# Editing a minibinder against an insect protein-tyrosine-phosphatase

This site on an endopterygote protein-tyrosine-phosphatase poses a mixed chemical problem. Its strands and loops present backbone groups that need hydrogen bonds, hydrophobic side chains that need cover, and charges that are costly to bury. An 82-residue binder has to accommodate them all.

Target sequence: METGFLQIENSREEDQGKYECVAENSMGTEHSKATNLYVKVRRVPPTFSRPPETISEVMLGSNLNLSCIAVGSPMPHVKWMKGSEDLTPENEMPIGRNVLQLINIQESANYTCIAASTLGQIDSVSVVKVQSLPTAPTDVQISEVTATSVRLEWSYKGPEDLQYYVIQYKPKNANQAFSEISGIITMYYVVRALSPYTEYEFYVIAVNNIGRGPPSAPATCTTGETKCA

Starting binder: DKNTNVELYKEDDNEAAISFQSNDKKEAKKLLKKFEKLKKKAESKGIKASLNTEPFEIGKSIILDAYLQLSMSVEEFLKFIQ

All structures and binding outcomes here are computational estimates, and none has been measured. Each step edits the parent, the best binder so far.

## Step 1: Q21P and I63R

Modeling suggests that with Q21P and I63R the binder loses much of its affinity. In the parent, Gln21 rests on target Pro74 and Ile63 on target His77; the variant has no reliable placement. Proline removes a backbone donor from a strand and arginine puts charge into a packing site, so either could be responsible.

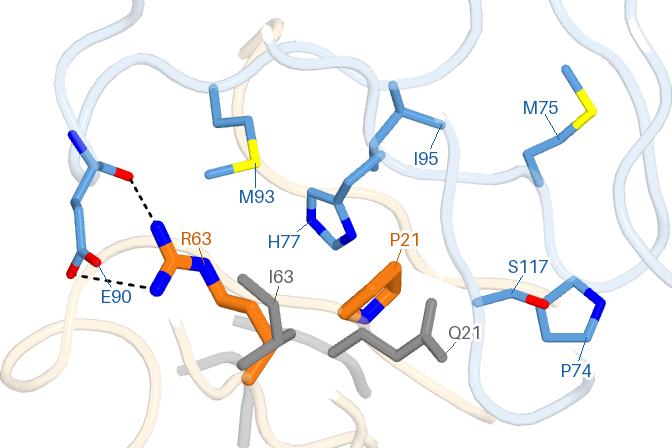
Q21P and I63R near target Pro74 and His77, with old side chains gray, new ones orange and target residues blue. Only one of the repeated predictions is pictured each time, with dashes for its possible hydrogen bonds; some don't hold up in repeat predictions, and the text doesn't count them.

## Step 2: T4R, Q21E and D65E

Given T4R, Q21E and D65E, the variant is expected to fall far short of the parent. Binder Thr4 only grazes target Ile95, while Gln21 and Asp65 lie against target Pro74 and Thr118. Glutamate at 21 would set a charge beside a nonpolar ring, but without a dependable pose the cause stays open.

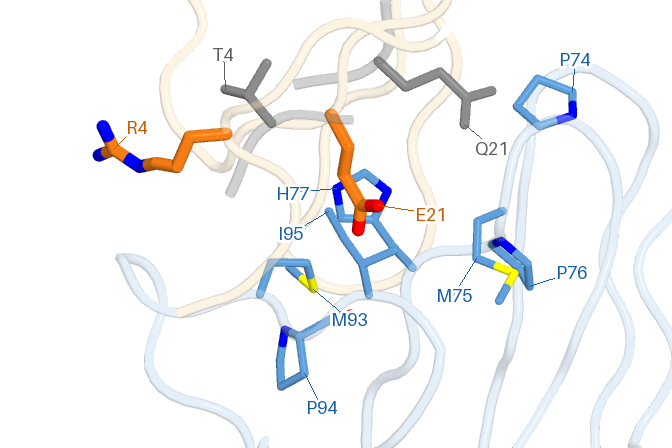
T4R and Q21E overlaid on the parent's pose, near target Pro74 and Ile95.

## Step 3: L8I, E54G and I63V

L8I, E54G and I63V together likely disfavor complex formation strongly. The parent's Leu8 contacts target Leu37 and pairs its backbone with target Lys40, while Glu54 hardly reaches the target. No convincing complex emerges. Valine at 63 may cover target His77 less well, and glycine may loosen the binder's loop.

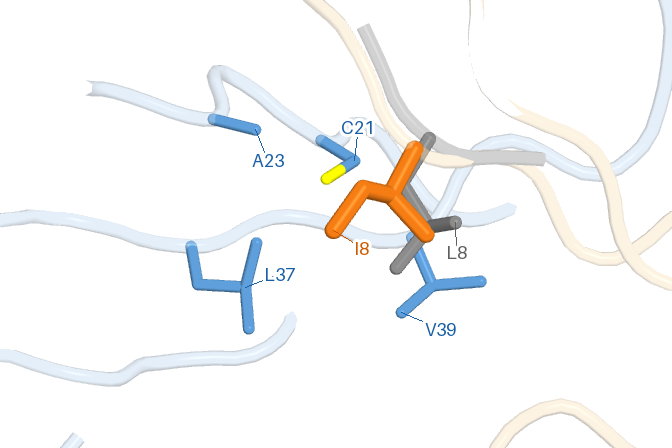
L8I overlaid on the parent's pose, near target Leu37 and Val39.

## Step 4: Y9L, K34D and D65P

Applied to the parent, Y9L, K34D and D65P are predicted to weaken binding, and the pose becomes uncertain. Leucine removes the binder ring that lies against target Lys40, Arg42 and Arg43, and proline may distort the strand facing target Thr118. Binder Lys34 has no steady target contact to lose.

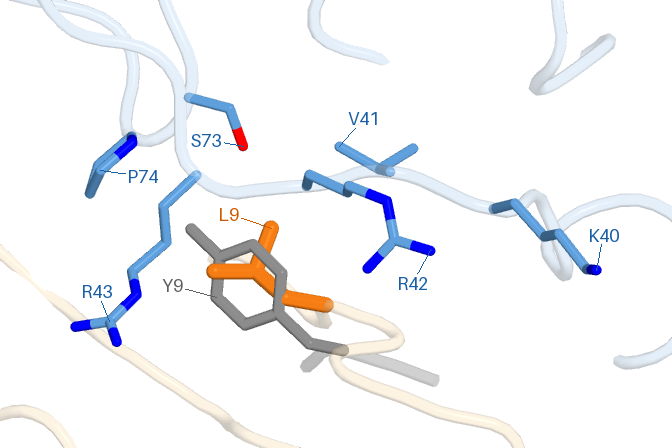
Y9L beside target Lys40, Arg42 and Arg43.

## Step 5: L8I and Y9W

Modeling suggests that the binder gains affinity with L8I and Y9W, and both carry forward. Binder Ile8 keeps the backbone pairing and Leu37 contact, adding target Val39. Binder Trp9 retains target Lys40 and Arg43 and trades Arg42 for Ser73 and Pro74. The broad indole plausibly suits both long basic side chains and a proline ring.

The pose shifts: binder Glu11 forms a salt bridge with target Arg43, while binder Tyr67 eases away from it. L8I also appeared in step 3, so its effect evidently cannot be read apart from its companions.

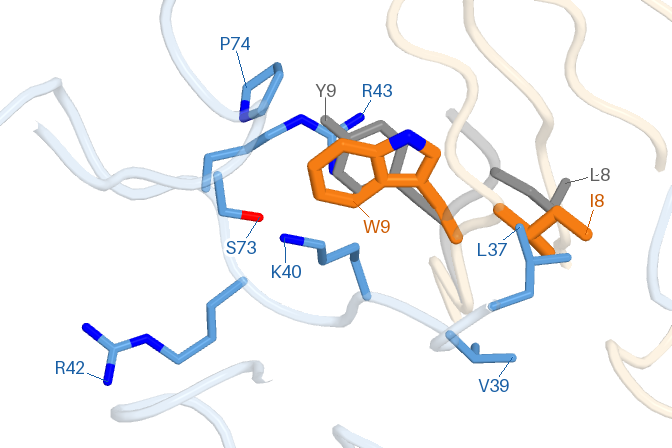
Y9W and L8I among target Leu37, Val39, Lys40, Arg43 and Pro74.

## Step 6: K2E and Q21W

With K2E and Q21W, expected binding falls well below the parent's, and no pose is trustworthy. Binder Lys2 merely brushes the target around Met93, so the likelier culprit is tryptophan crowding the space Gln21 occupies beside target Pro74.

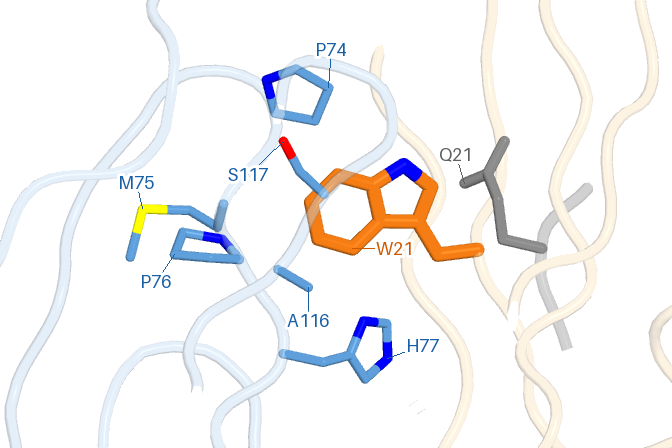
Q21W near target Pro74 and His77.

## Step 7: E7D, E57G and Y67F

E7D, E57G and Y67F likely impair complex formation severely, leaving no credible pose. The parent's Glu57 and Tyr67 are marginal contacts, but Glu7 packs against target Lys40 and Pro74, forms a salt bridge with Lys40 and hydrogen-bonds to the Met75 backbone. Aspartate keeps the charge yet may be too short for both jobs. Glycine could also weaken its strand.

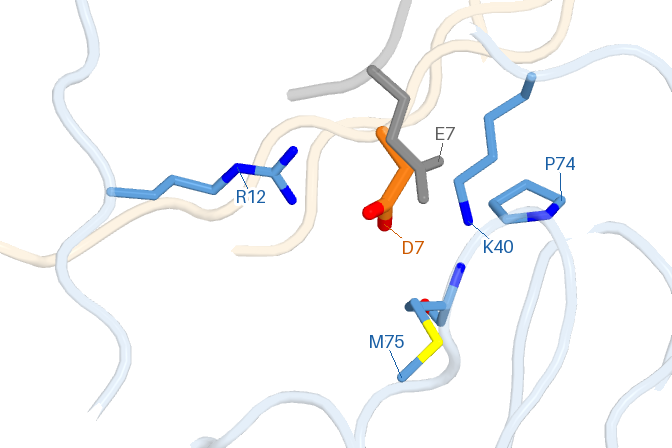
E7D overlaid on the parent's pose, near target Lys40, Pro74 and Met75.

## Step 8: Q21S and E57K

Q21S and E57K are predicted to favor binding, and both enter the parent. Binder Ser21 exchanges packing on target Pro74 for a hydrogen bond to target His77, while Lys57, like the glutamate before it, just skims target Ala116 and Gln121. Binder Asn23 gains packing on target Met93, though Asn3 and Ile63 lose contacts with His77. The well-placed hydroxyl is the more visible explanation, but the charge reversal may contribute.

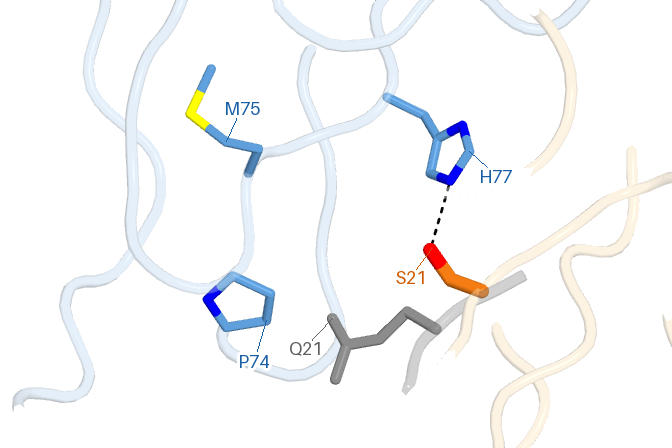
Q21S beside target Pro74, Met75 and His77.

## Step 9: E7M and D65E

Upon E7M and D65E, the modeled binder loses affinity sharply and cannot be placed with confidence. Methionine has the reach of binder Glu7 but cannot replace its salt bridge to target Lys40 or its bond to the Met75 backbone. The longer acid at 65, by target Thr118, also featured in step 2 and remains a suspect.

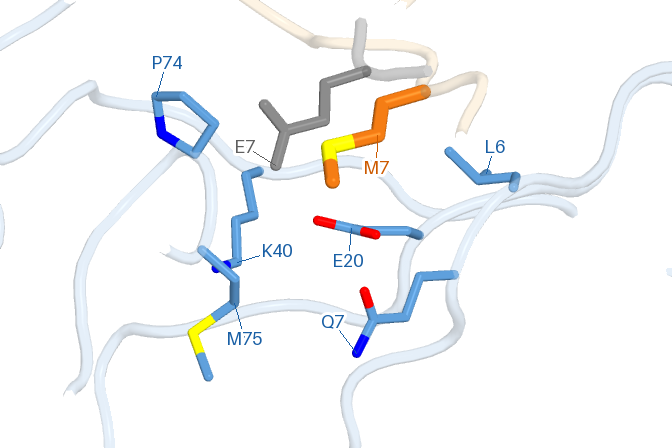
E7M near target Lys40, Pro74 and Met75.

## Step 10: T4V, N5M and V6T

Given T4V, N5M and V6T, the variant is expected to surpass the parent, and all three are kept. Binder Met5 gives up asparagine's hydrogen bond to the target Met75 backbone and instead packs against Met75 as well as Ile95, a plausible hydrophobic gain. Val4 and Thr6 make only glancing contact.

The pose moves, so credit is hard to assign. Binder Asn3 now leans on target Met93 and Asn23 bonds to the target Glu92 backbone, while binder Ile58 regains target Ala115 but loses Met93 and its backbone bond to Lys79.

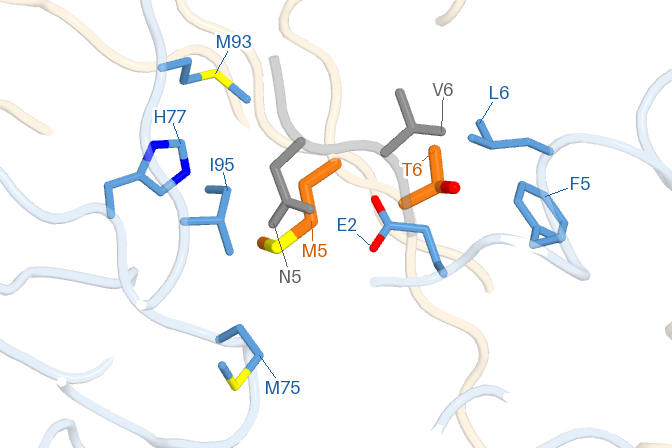
N5M and V6T near target Phe5, Met75 and Ile95.

## Step 11: K34M and K60R

K34M and K60R likely disfavor the complex by a wide margin. Binder Arg60 makes a salt bridge with target Asp86, replacing the lysine's packing and backbone hydrogen bond there, and Met34 scarcely reaches target Phe5. As the pose shifts, binder Asn23 and Tyr67 lose their bonds to target Glu92 and Arg43. Other contacts form, so these exchanges do not readily explain so large a drop.

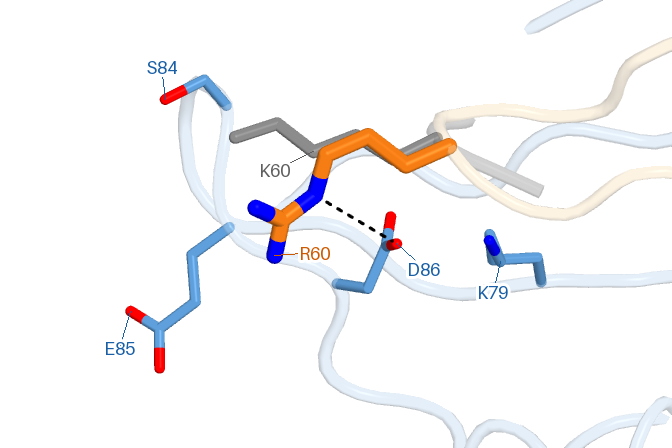
K60R near target Ser84 and Asp86.

## Step 12: E7D, F56E and I63G

E7D, F56E and I63G are computed to hurt binding badly, with no reliable pose. Besides shortening binder Glu7 again, they replace the Phe56 ring, which covers target His77 and Ala116 through Thr118, with a charge, and remove Ile63's side chain from His77. Any of these losses might suffice.

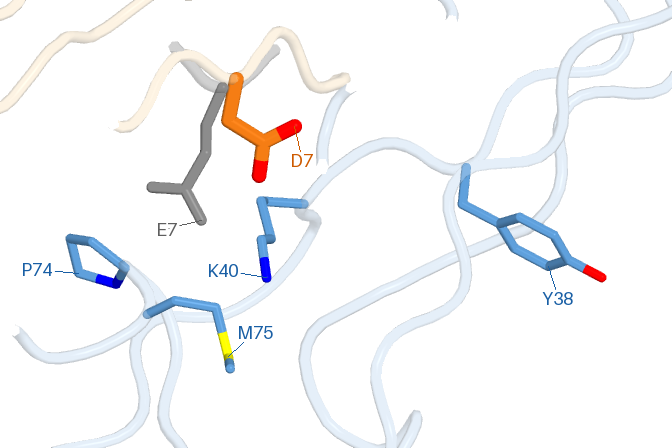
E7D overlaid on the parent's pose, near target Lys40 and Met75.

## Step 13: I8V and S21Y

Modeling suggests a large loss of affinity with I8V and S21Y. Binder Val8 preserves the backbone pairing and contacts both target Leu37 and Val39. Tyr21 settles on target Pro74 without serine's bond to His77, and binder Asp65 leaves target Thr118. That points toward position 21, although the edits are not separated.

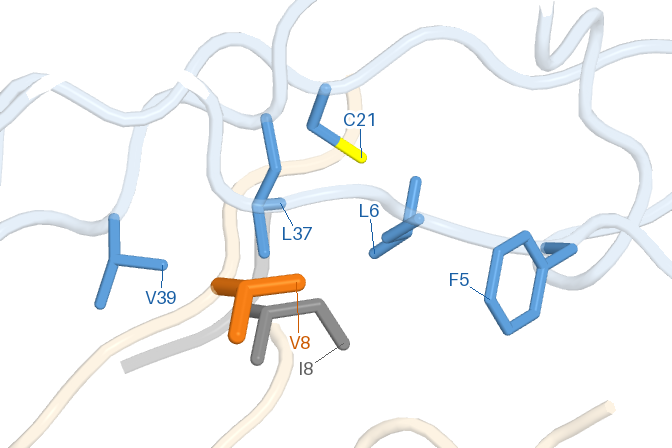
I8V near target Leu37 and Val39.

## Step 14: E7Y, W9D and S61F

With E7Y, W9D and S61F, the variant is expected to trail the parent badly, and its placement is unresolved. The binder gives up Glu7's salt bridge to target Lys40, Trp9's broad packing and Ser61's hydrogen bond to target Lys79. An aspartate near target Lys40 and Arg43 looks complementary, but apparently cannot compensate.

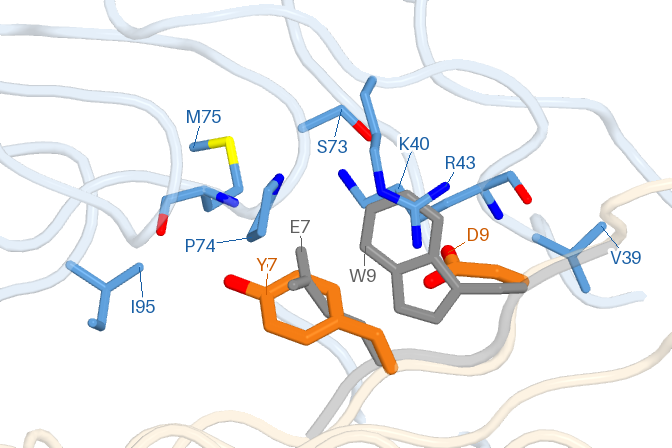
W9D and E7Y overlaid on the parent's pose, near target Lys40, Arg43 and Pro74.

## Step 15: F56T and L78F

F56T and L78F likely work strongly against complex formation. Binder Thr56 only brushes the target's Ala116 to Thr118 stretch and no longer covers His77. Binder Phe78 adds target Val39 to its Leu37 contact, but the pose shifts and binder Asn3 and Asn23 lose contacts with target Met93 and Glu92. Losing the ring at 56 probably outweighs any gain at 78.

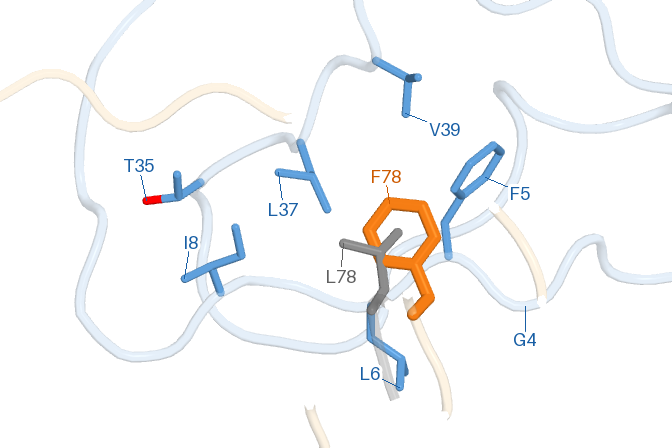
L78F near target Leu37 and Val39.

## The final design

The best design comes from step 10 and carries T4V, N5M, V6T, L8I, Y9W, Q21S and E57K. Its modeled interface is confident, and it is predicted to bind far better than the starting design.

Final binder: DKNVMTEIWKEDDNEAAISFSSNDKKEAKKLLKKFEKLKKKAESKGIKASLNTEPFKIGKSIILDAYLQLSMSVEEFLKFIQ

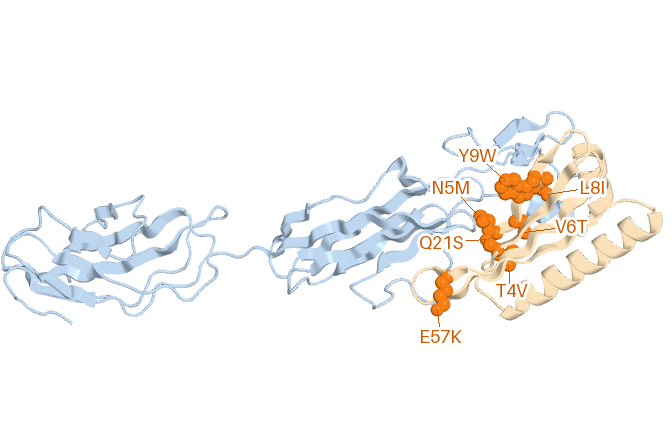
The final complex, with the target pale blue, the binder pale orange and side chains differing from the start as orange spheres.

## What this target wants

The predictions favor a binder whose first strand pairs with the target Lys40 backbone through positions 8 and 10. Along that strand they favor methionine at 5 against target Met75 and Ile95, glutamate at 7 linking Lys40 and Met75, an aliphatic residue at 8 against Val39, tryptophan at 9 across Lys40, Arg43 and Pro74, and glutamate at 11 for Arg43.

Around target His77 and Ala116, they favor hydrophobic cover from binder Phe56, Ile58 and Ile63, with small hydroxyls at 21 and 61 bonding to target His77 and Lys79. Binder Leu78 covers target Leu37.

They argue against replacing binder Glu7 or Asp65, removing the rings at 9 or 56, shrinking or charging Ile63, and putting an aromatic, proline or glutamate at 21. Because every step combines edits, these preferences are inferences, firmest where several variants agree.